# Antibody Fv design against a Pseudovibrio YdaS/YdaT antitoxin

Target, the YdaS/YdaT antitoxin from Pseudovibrio: MLRVMTDAKQVLQSLGREAVKSALGVKQSAIYAAEGKGVFPAAWFDALDNMGASQGVSVPRTLFNWKHASEDGEERRDDTPL

Starting Fv, with heavy (HC) and light (LC) chains each numbered sequentially: VH: DVQLQESGPSLVKPSQTLSLTCSVTGDTSNIYLWSWIRKFPGNRLEYMGYVNNKGNTIYNPSLKSRISITRDTSKNQYYLDLNSVTTEDTATYYCANGDLEYWGQGTLVTVSA VL: DIVLTQSPATLSVTPGNSVSLSCRASQSVVSFLHWYQQKSHESPRLLIKYATERMSGIPSRFSGSGSGTDFTLSINSVETEDFGMYFCQQDLVEPDTFGGGTKLEIK

All structures and changes in binding were computed, not measured.

## Step 1: HC K54W and LC F32Y

This pair was predicted to be neutral and was not kept. In CDR-H2, W54 lay against target L24, G25 and L82, where lysine had only grazed A23 and L24. In CDR-L1, Y32 hydrogen-bonded to target Q28 but gave up the phenylalanine's contacts with target S29 and Y32. The pose shifted, and gains may have offset losses.

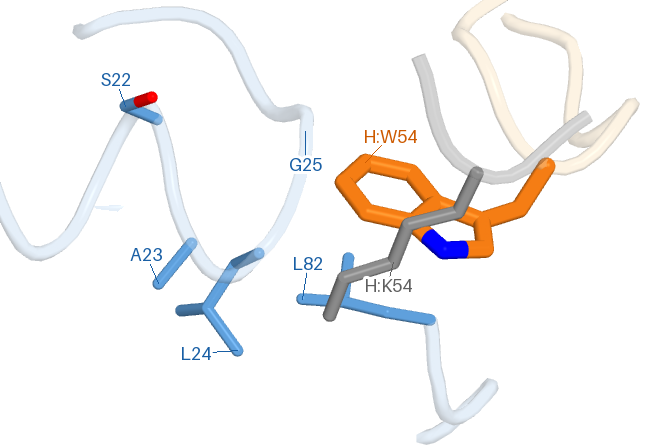
HC K54W near target L24, G25 and L82, with the old side chain gray, the new one orange and target residues blue. Throughout, dashed lines are the polar contacts of just the one model drawn; the text counts only contacts that most of the models share.

## Step 2: HC Y50F and LC E94Q

The variant was superior by the score and became the current lead. Without its hydroxyl, HC F50 in CDR-H2 still rested on target K27 and also met L82, a suitably nonpolar partner. LC Q94 in CDR-L3 only brushed L82, though removing a negative charge near the target's acidic tail may also have helped.

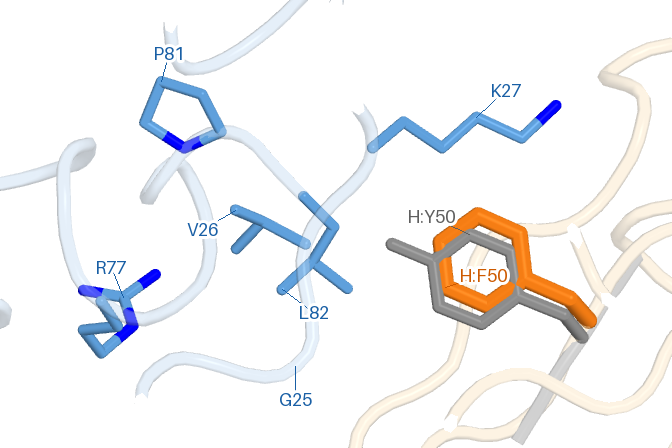
HC Y50F near target K27 and L82.

## Step 3: LC V30R/F32I

These CDR-L1 mutations were predicted to be beneficial and were carried forward. V30 had touched target Y32; the longer, cationic R30 formed a salt bridge with target E75 and a hydrogen bond to the A33 backbone. I32 kept contact with target Y32 but not Q28 or S29. As the pose shifted, HC Y32 gained a hydrogen bond to target E18, so the benefit may not have been purely local.

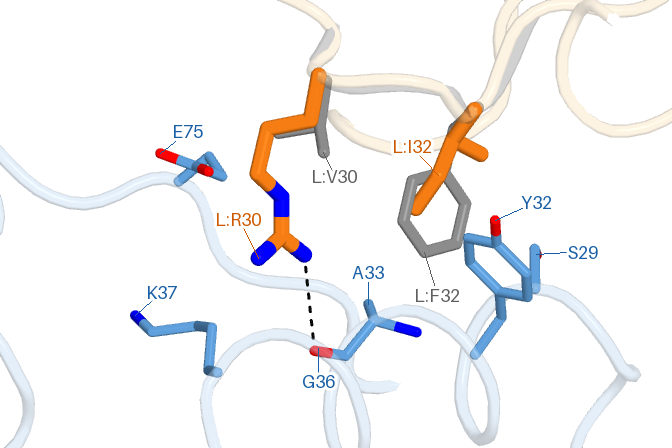
LC V30R/F32I near target Y32, A33 and E75, with the old binder overlaid on the new pose.

## Step 4: HC E101D and LC Y50F/L92Y

Superior by the score, this combination became the current lead. The pose moved again, and LC Y92 in CDR-L3 lay against target A33 and K37, whereas leucine had met E75. An aromatic ring suits alanine's methyl group and lysine's aliphatic stem. LC F50 in CDR-L2 still covered target Q28, S29 and Y32, but lost a hydrogen bond to the S29 backbone. HC position 101 made no lasting contact in either form.

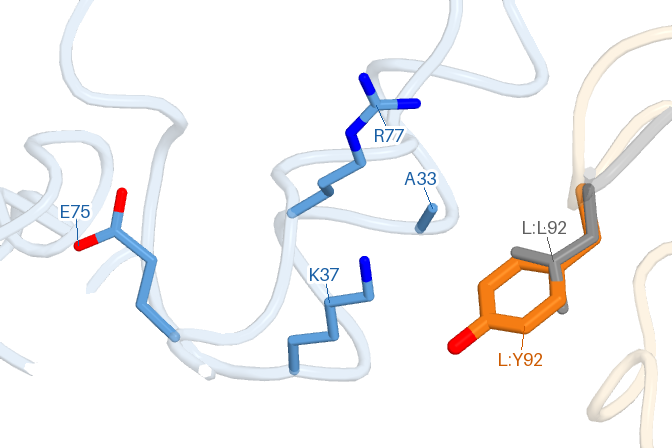
LC L92Y near target A33, K37 and E75.

## Step 5: HC F50Y and LC F50L

The prediction was deleterious, and the current lead stood. Restored HC Y50 leaned on target K27, where phenylalanine had by now only skimmed L82. LC L50 kept target Y32 but lost Q28 and S29, and HC D99 also lost side-chain contact with Q28. Leucine may cover this helix less well than a flat ring.

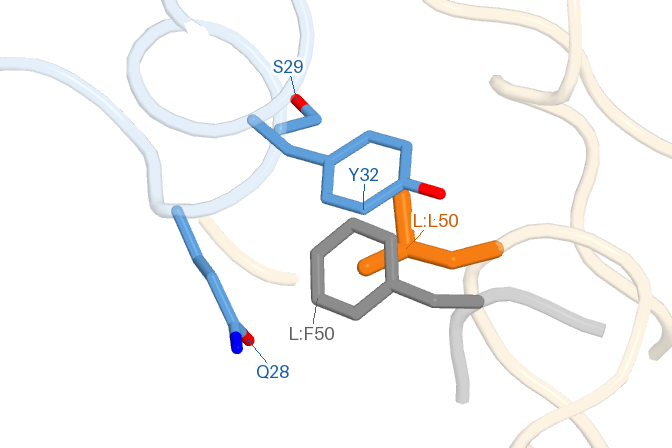
LC F50L near target Q28, S29 and Y32.

## Step 6: LC Y92S/D96N

This CDR-L3 pair was predicted to be strongly deleterious and was dropped. The complex could not be modelled reliably. Serine removed the ring that had covered target A33 and K37, and asparagine removed the charge that had paired with target K27. Either loss could have been responsible.

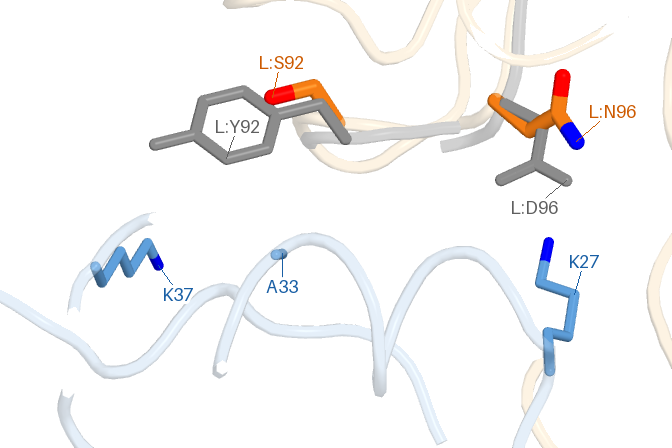
LC Y92S/D96N near target K27, A33 and K37, overlaid on the earlier design's pose.

## Step 7: HC D99P and LC Q94V

The variant was far inferior by the score and was rejected, with no dependable binding mode. In the current lead, HC D99 in CDR-H3 formed a salt bridge with target K21 and hydrogen-bonded to the Q28 backbone. Proline offers no carboxylate and restricts the loop, making it a likelier cause than the change at LC Q94, which only skirted the target's tail.

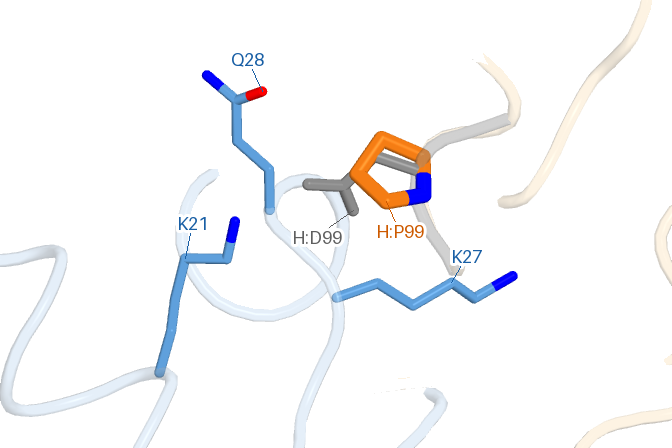
HC D99P near target K21 and Q28, overlaid on the earlier design's pose.

## Step 8: HC Y32S and LC F50Y

These mutations were predicted to be deleterious and were not kept. HC Y32 in CDR-H1 had hydrogen-bonded to target E18 and lain along K21 and S22; the short serine made only glancing contacts. LC Y50 added hydrogen bonds to target Q28 and the S29 backbone, but LC K49 lost its own bond to Q28. Losing the HC ring plausibly outweighed any gain.

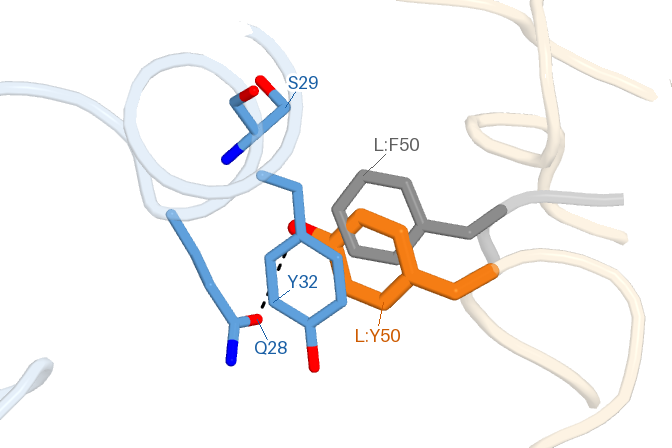
LC F50Y near target Q28, S29 and Y32.

## Step 9: HC N52H/N56A and LC H34N

By the score this set was far inferior, so it was discarded. In CDR-H2, H52 kept the hydrogen bond to the target G25 backbone but not the close fit against it, and A56 lost target L82. LC N34 lost histidine's faint contact with target S29. The pose shifted, breaking the bonds from HC Y32 to target E18 and from HC N53 to the target S22 backbone.

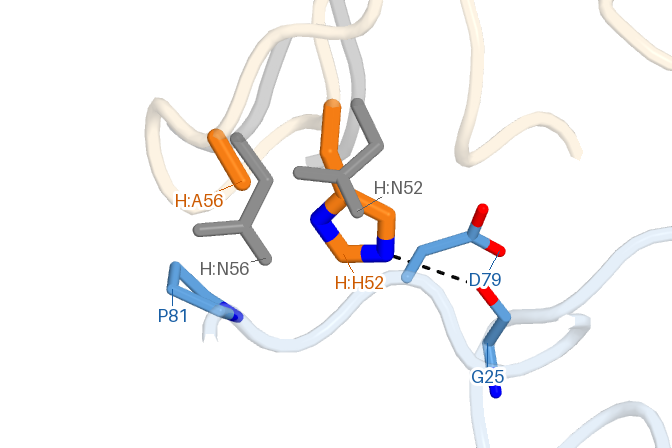
HC N52H/N56A near target G25, D79 and P81, with the old binder overlaid on the new pose.

## Step 10: HC N56R and LC H34F/F50L

A strongly deleterious prediction ruled this variant out, and its placement was uncertain. Arginine put a long, charged side chain where HC N56 had met hydrophobic target L82, and LC F34 added bulk near target S29. LC F50L had accompanied a milder decline in step 5, suggesting that the other mutations contributed.

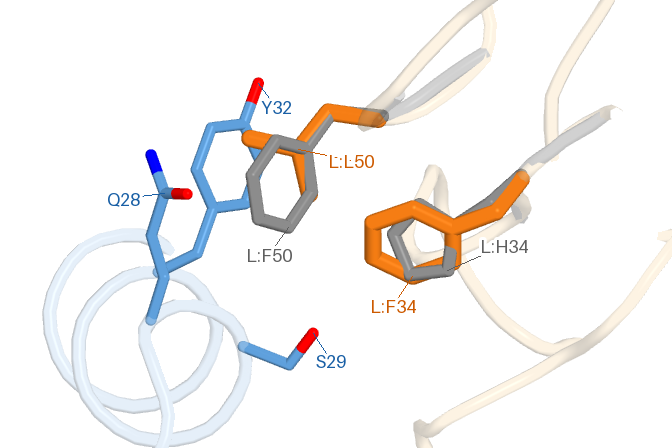
LC H34F/F50L near target Q28, S29 and Y32, overlaid on the earlier design's pose.

## Step 11: HC D99F and LC V93I

The pair was predicted to be highly deleterious and was set aside. No credible pose emerged. Phenylalanine could replace neither aspartate's salt bridge to target K21 nor its hydrogen bond to the Q28 backbone. LC V93 in CDR-L3 had been only marginally in contact with target D79.

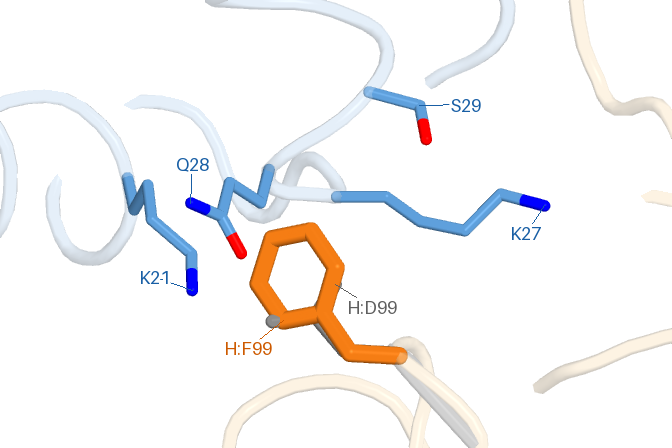
HC D99F near target K21 and Q28, overlaid on the earlier design's pose.

## Step 12: HC L33Y and LC F50Y/D91S

Far inferior by the score, this variant was dropped, and its pose was unresolved. HC L33 in CDR-H1 had fitted against the target's G25–K27 loop, which tyrosine may have crowded. LC D91 in CDR-L3 had formed a salt bridge with target K27, impossible for serine, and a hydrogen bond to S29. LC F50Y had been compatible with a defined pose in step 8.

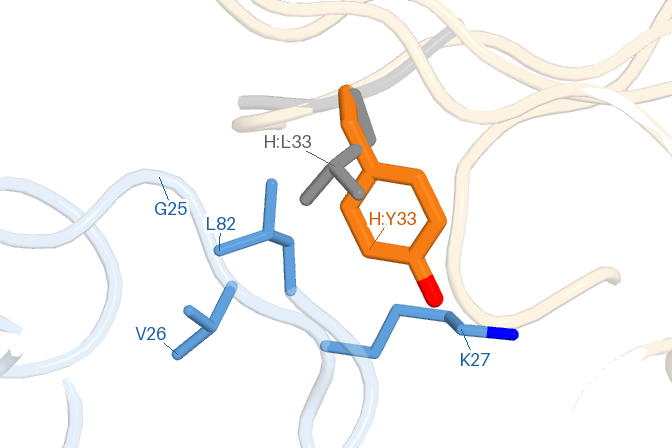
HC L33Y near target G25, V26 and K27, overlaid on the earlier design's pose.

## Step 13: HC K54F/G98Y

These mutations were predicted to be strongly deleterious and were rejected. The model gave no trustworthy complex. K54 had hydrogen-bonded to the target A23 backbone and touched L24, while G98 in CDR-H3 sat at the edge of target K27. Since tryptophan was tolerated at position 54 in step 1, albeit in another background, crowding or loop strain from Y98 seemed the likelier cause.

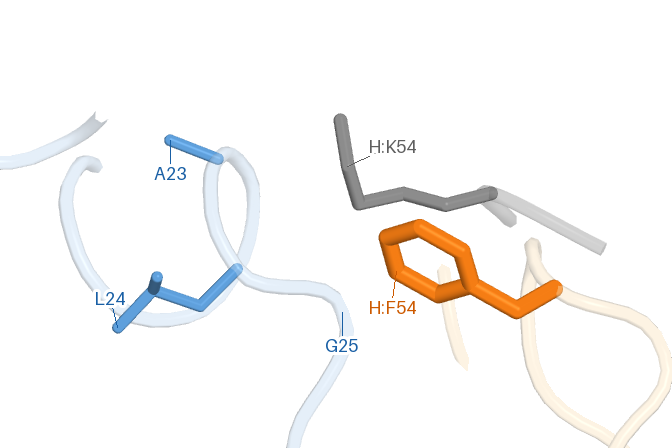
HC K54F near target A23, L24 and G25.

## Step 14: HC L33F and LC V93I

The score placed this variant as far inferior, and the current lead remained. HC F33 kept target V26 and K27 but lost G25, and LC I93 lost valine's slight contact with target D79. An aromatic ring may fit this loop poorly, but such modest contact changes did not explain the size of the drop.

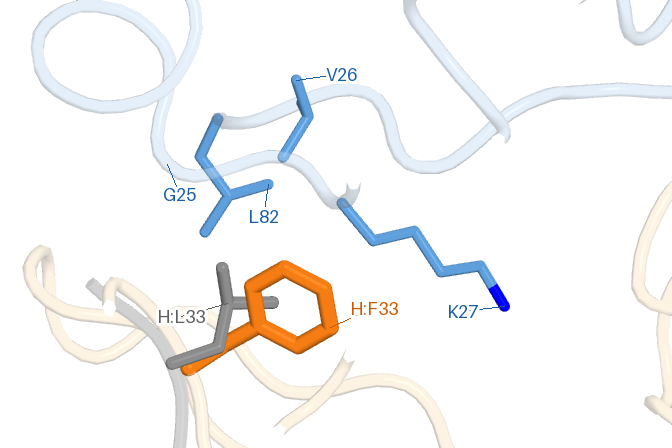
HC L33F near target G25, V26 and K27.

## Step 15: HC N30Y/D99T

The pair was predicted to be severely deleterious and was not kept, again lacking a reliable pose. N30 in CDR-H1 had only grazed target E18. T99 was small and polar but could not form a salt bridge with target K21. Proline, phenylalanine and threonine at this position all accompanied large losses, pointing to a need for the carboxylate, although none was tested alone.

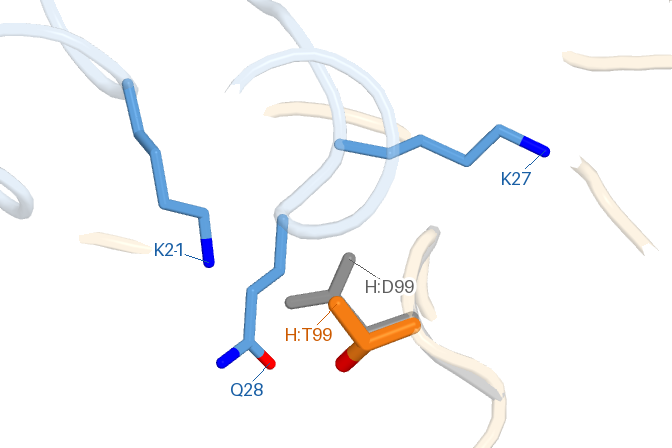
HC D99T near target K21 and Q28, overlaid on the earlier design's pose.

## Step 16: HC Y32K and LC V93M

This variant was inferior by the score and was discarded. HC K32 hydrogen-bonded to the backbone of target S22 and A23 and touched G25, but gave up tyrosine's contacts with E18 and K21. LC M93 only brushed target S29. In the shifted pose, HC N52 and N53 lost their hydrogen bonds to the target backbone, which may have cancelled lysine's gains.

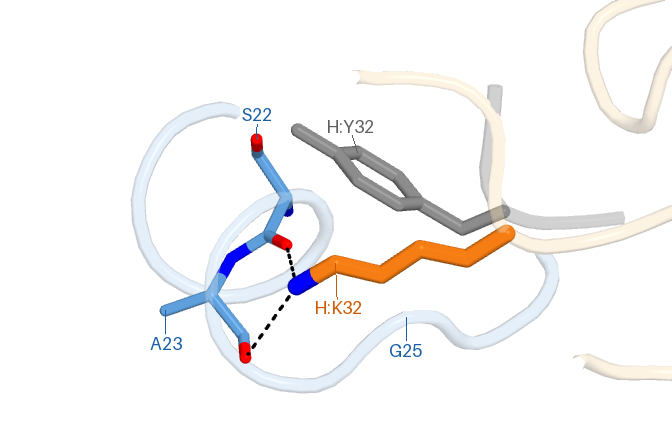
HC Y32K near target S22, A23 and G25, with the old binder overlaid on the new pose.

## Final design

The best design came from step 4 and carried HC Y50F/E101D and LC V30R/F32I/Y50F/L92Y/E94Q. It was far superior to the start by the score, with a confidently predicted interface.

Final sequences: VH: DVQLQESGPSLVKPSQTLSLTCSVTGDTSNIYLWSWIRKFPGNRLEYMGFVNNKGNTIYNPSLKSRISITRDTSKNQYYLDLNSVTTEDTATYYCANGDLDYWGQGTLVTVSA VL: DIVLTQSPATLSVTPGNSVSLSCRASQSVRSILHWYQQKSHESPRLLIKFATERMSGIPSRFSGSGSGTDFTLSINSVETEDFGMYFCQQDYVQPDTFGGGTKLEIK

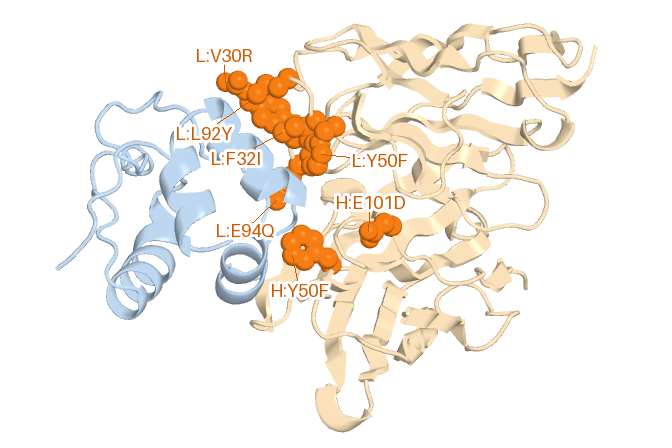
The final complex, with the target pale blue, the binder pale orange and side chains that differ from the start as orange spheres.

## What the target wants

The predictions favored acidic partners for the target's lysines: HC D99 for K21, and LC D91 and D96 for K27. They favored aromatic rings against its helices, with HC Y32 at E18, K21 and S22, LC F50 at Q28, S29 and Y32, and LC Y92 at A33 and K37. LC I32 added nonpolar contact with target Y32 and A33, and LC K49 hydrogen-bonded to Q28.

Along target S22–K27, the favored arrangement was a leucine at HC 33, with HC N52, N53 and K54 as hydrogen-bond partners for the backbone. HC N56 and I58 met target L82. The salt bridge from LC R30 to target E75 was not part of the final modelled interface.

The predictions argued against removing the interface aspartates, replacing the rings at HC 32 and LC 92, shrinking the ring at LC 50 to leucine, or placing aromatics at HC 33 and 98. Every step combined mutations, so these preferences for individual positions remain inferences.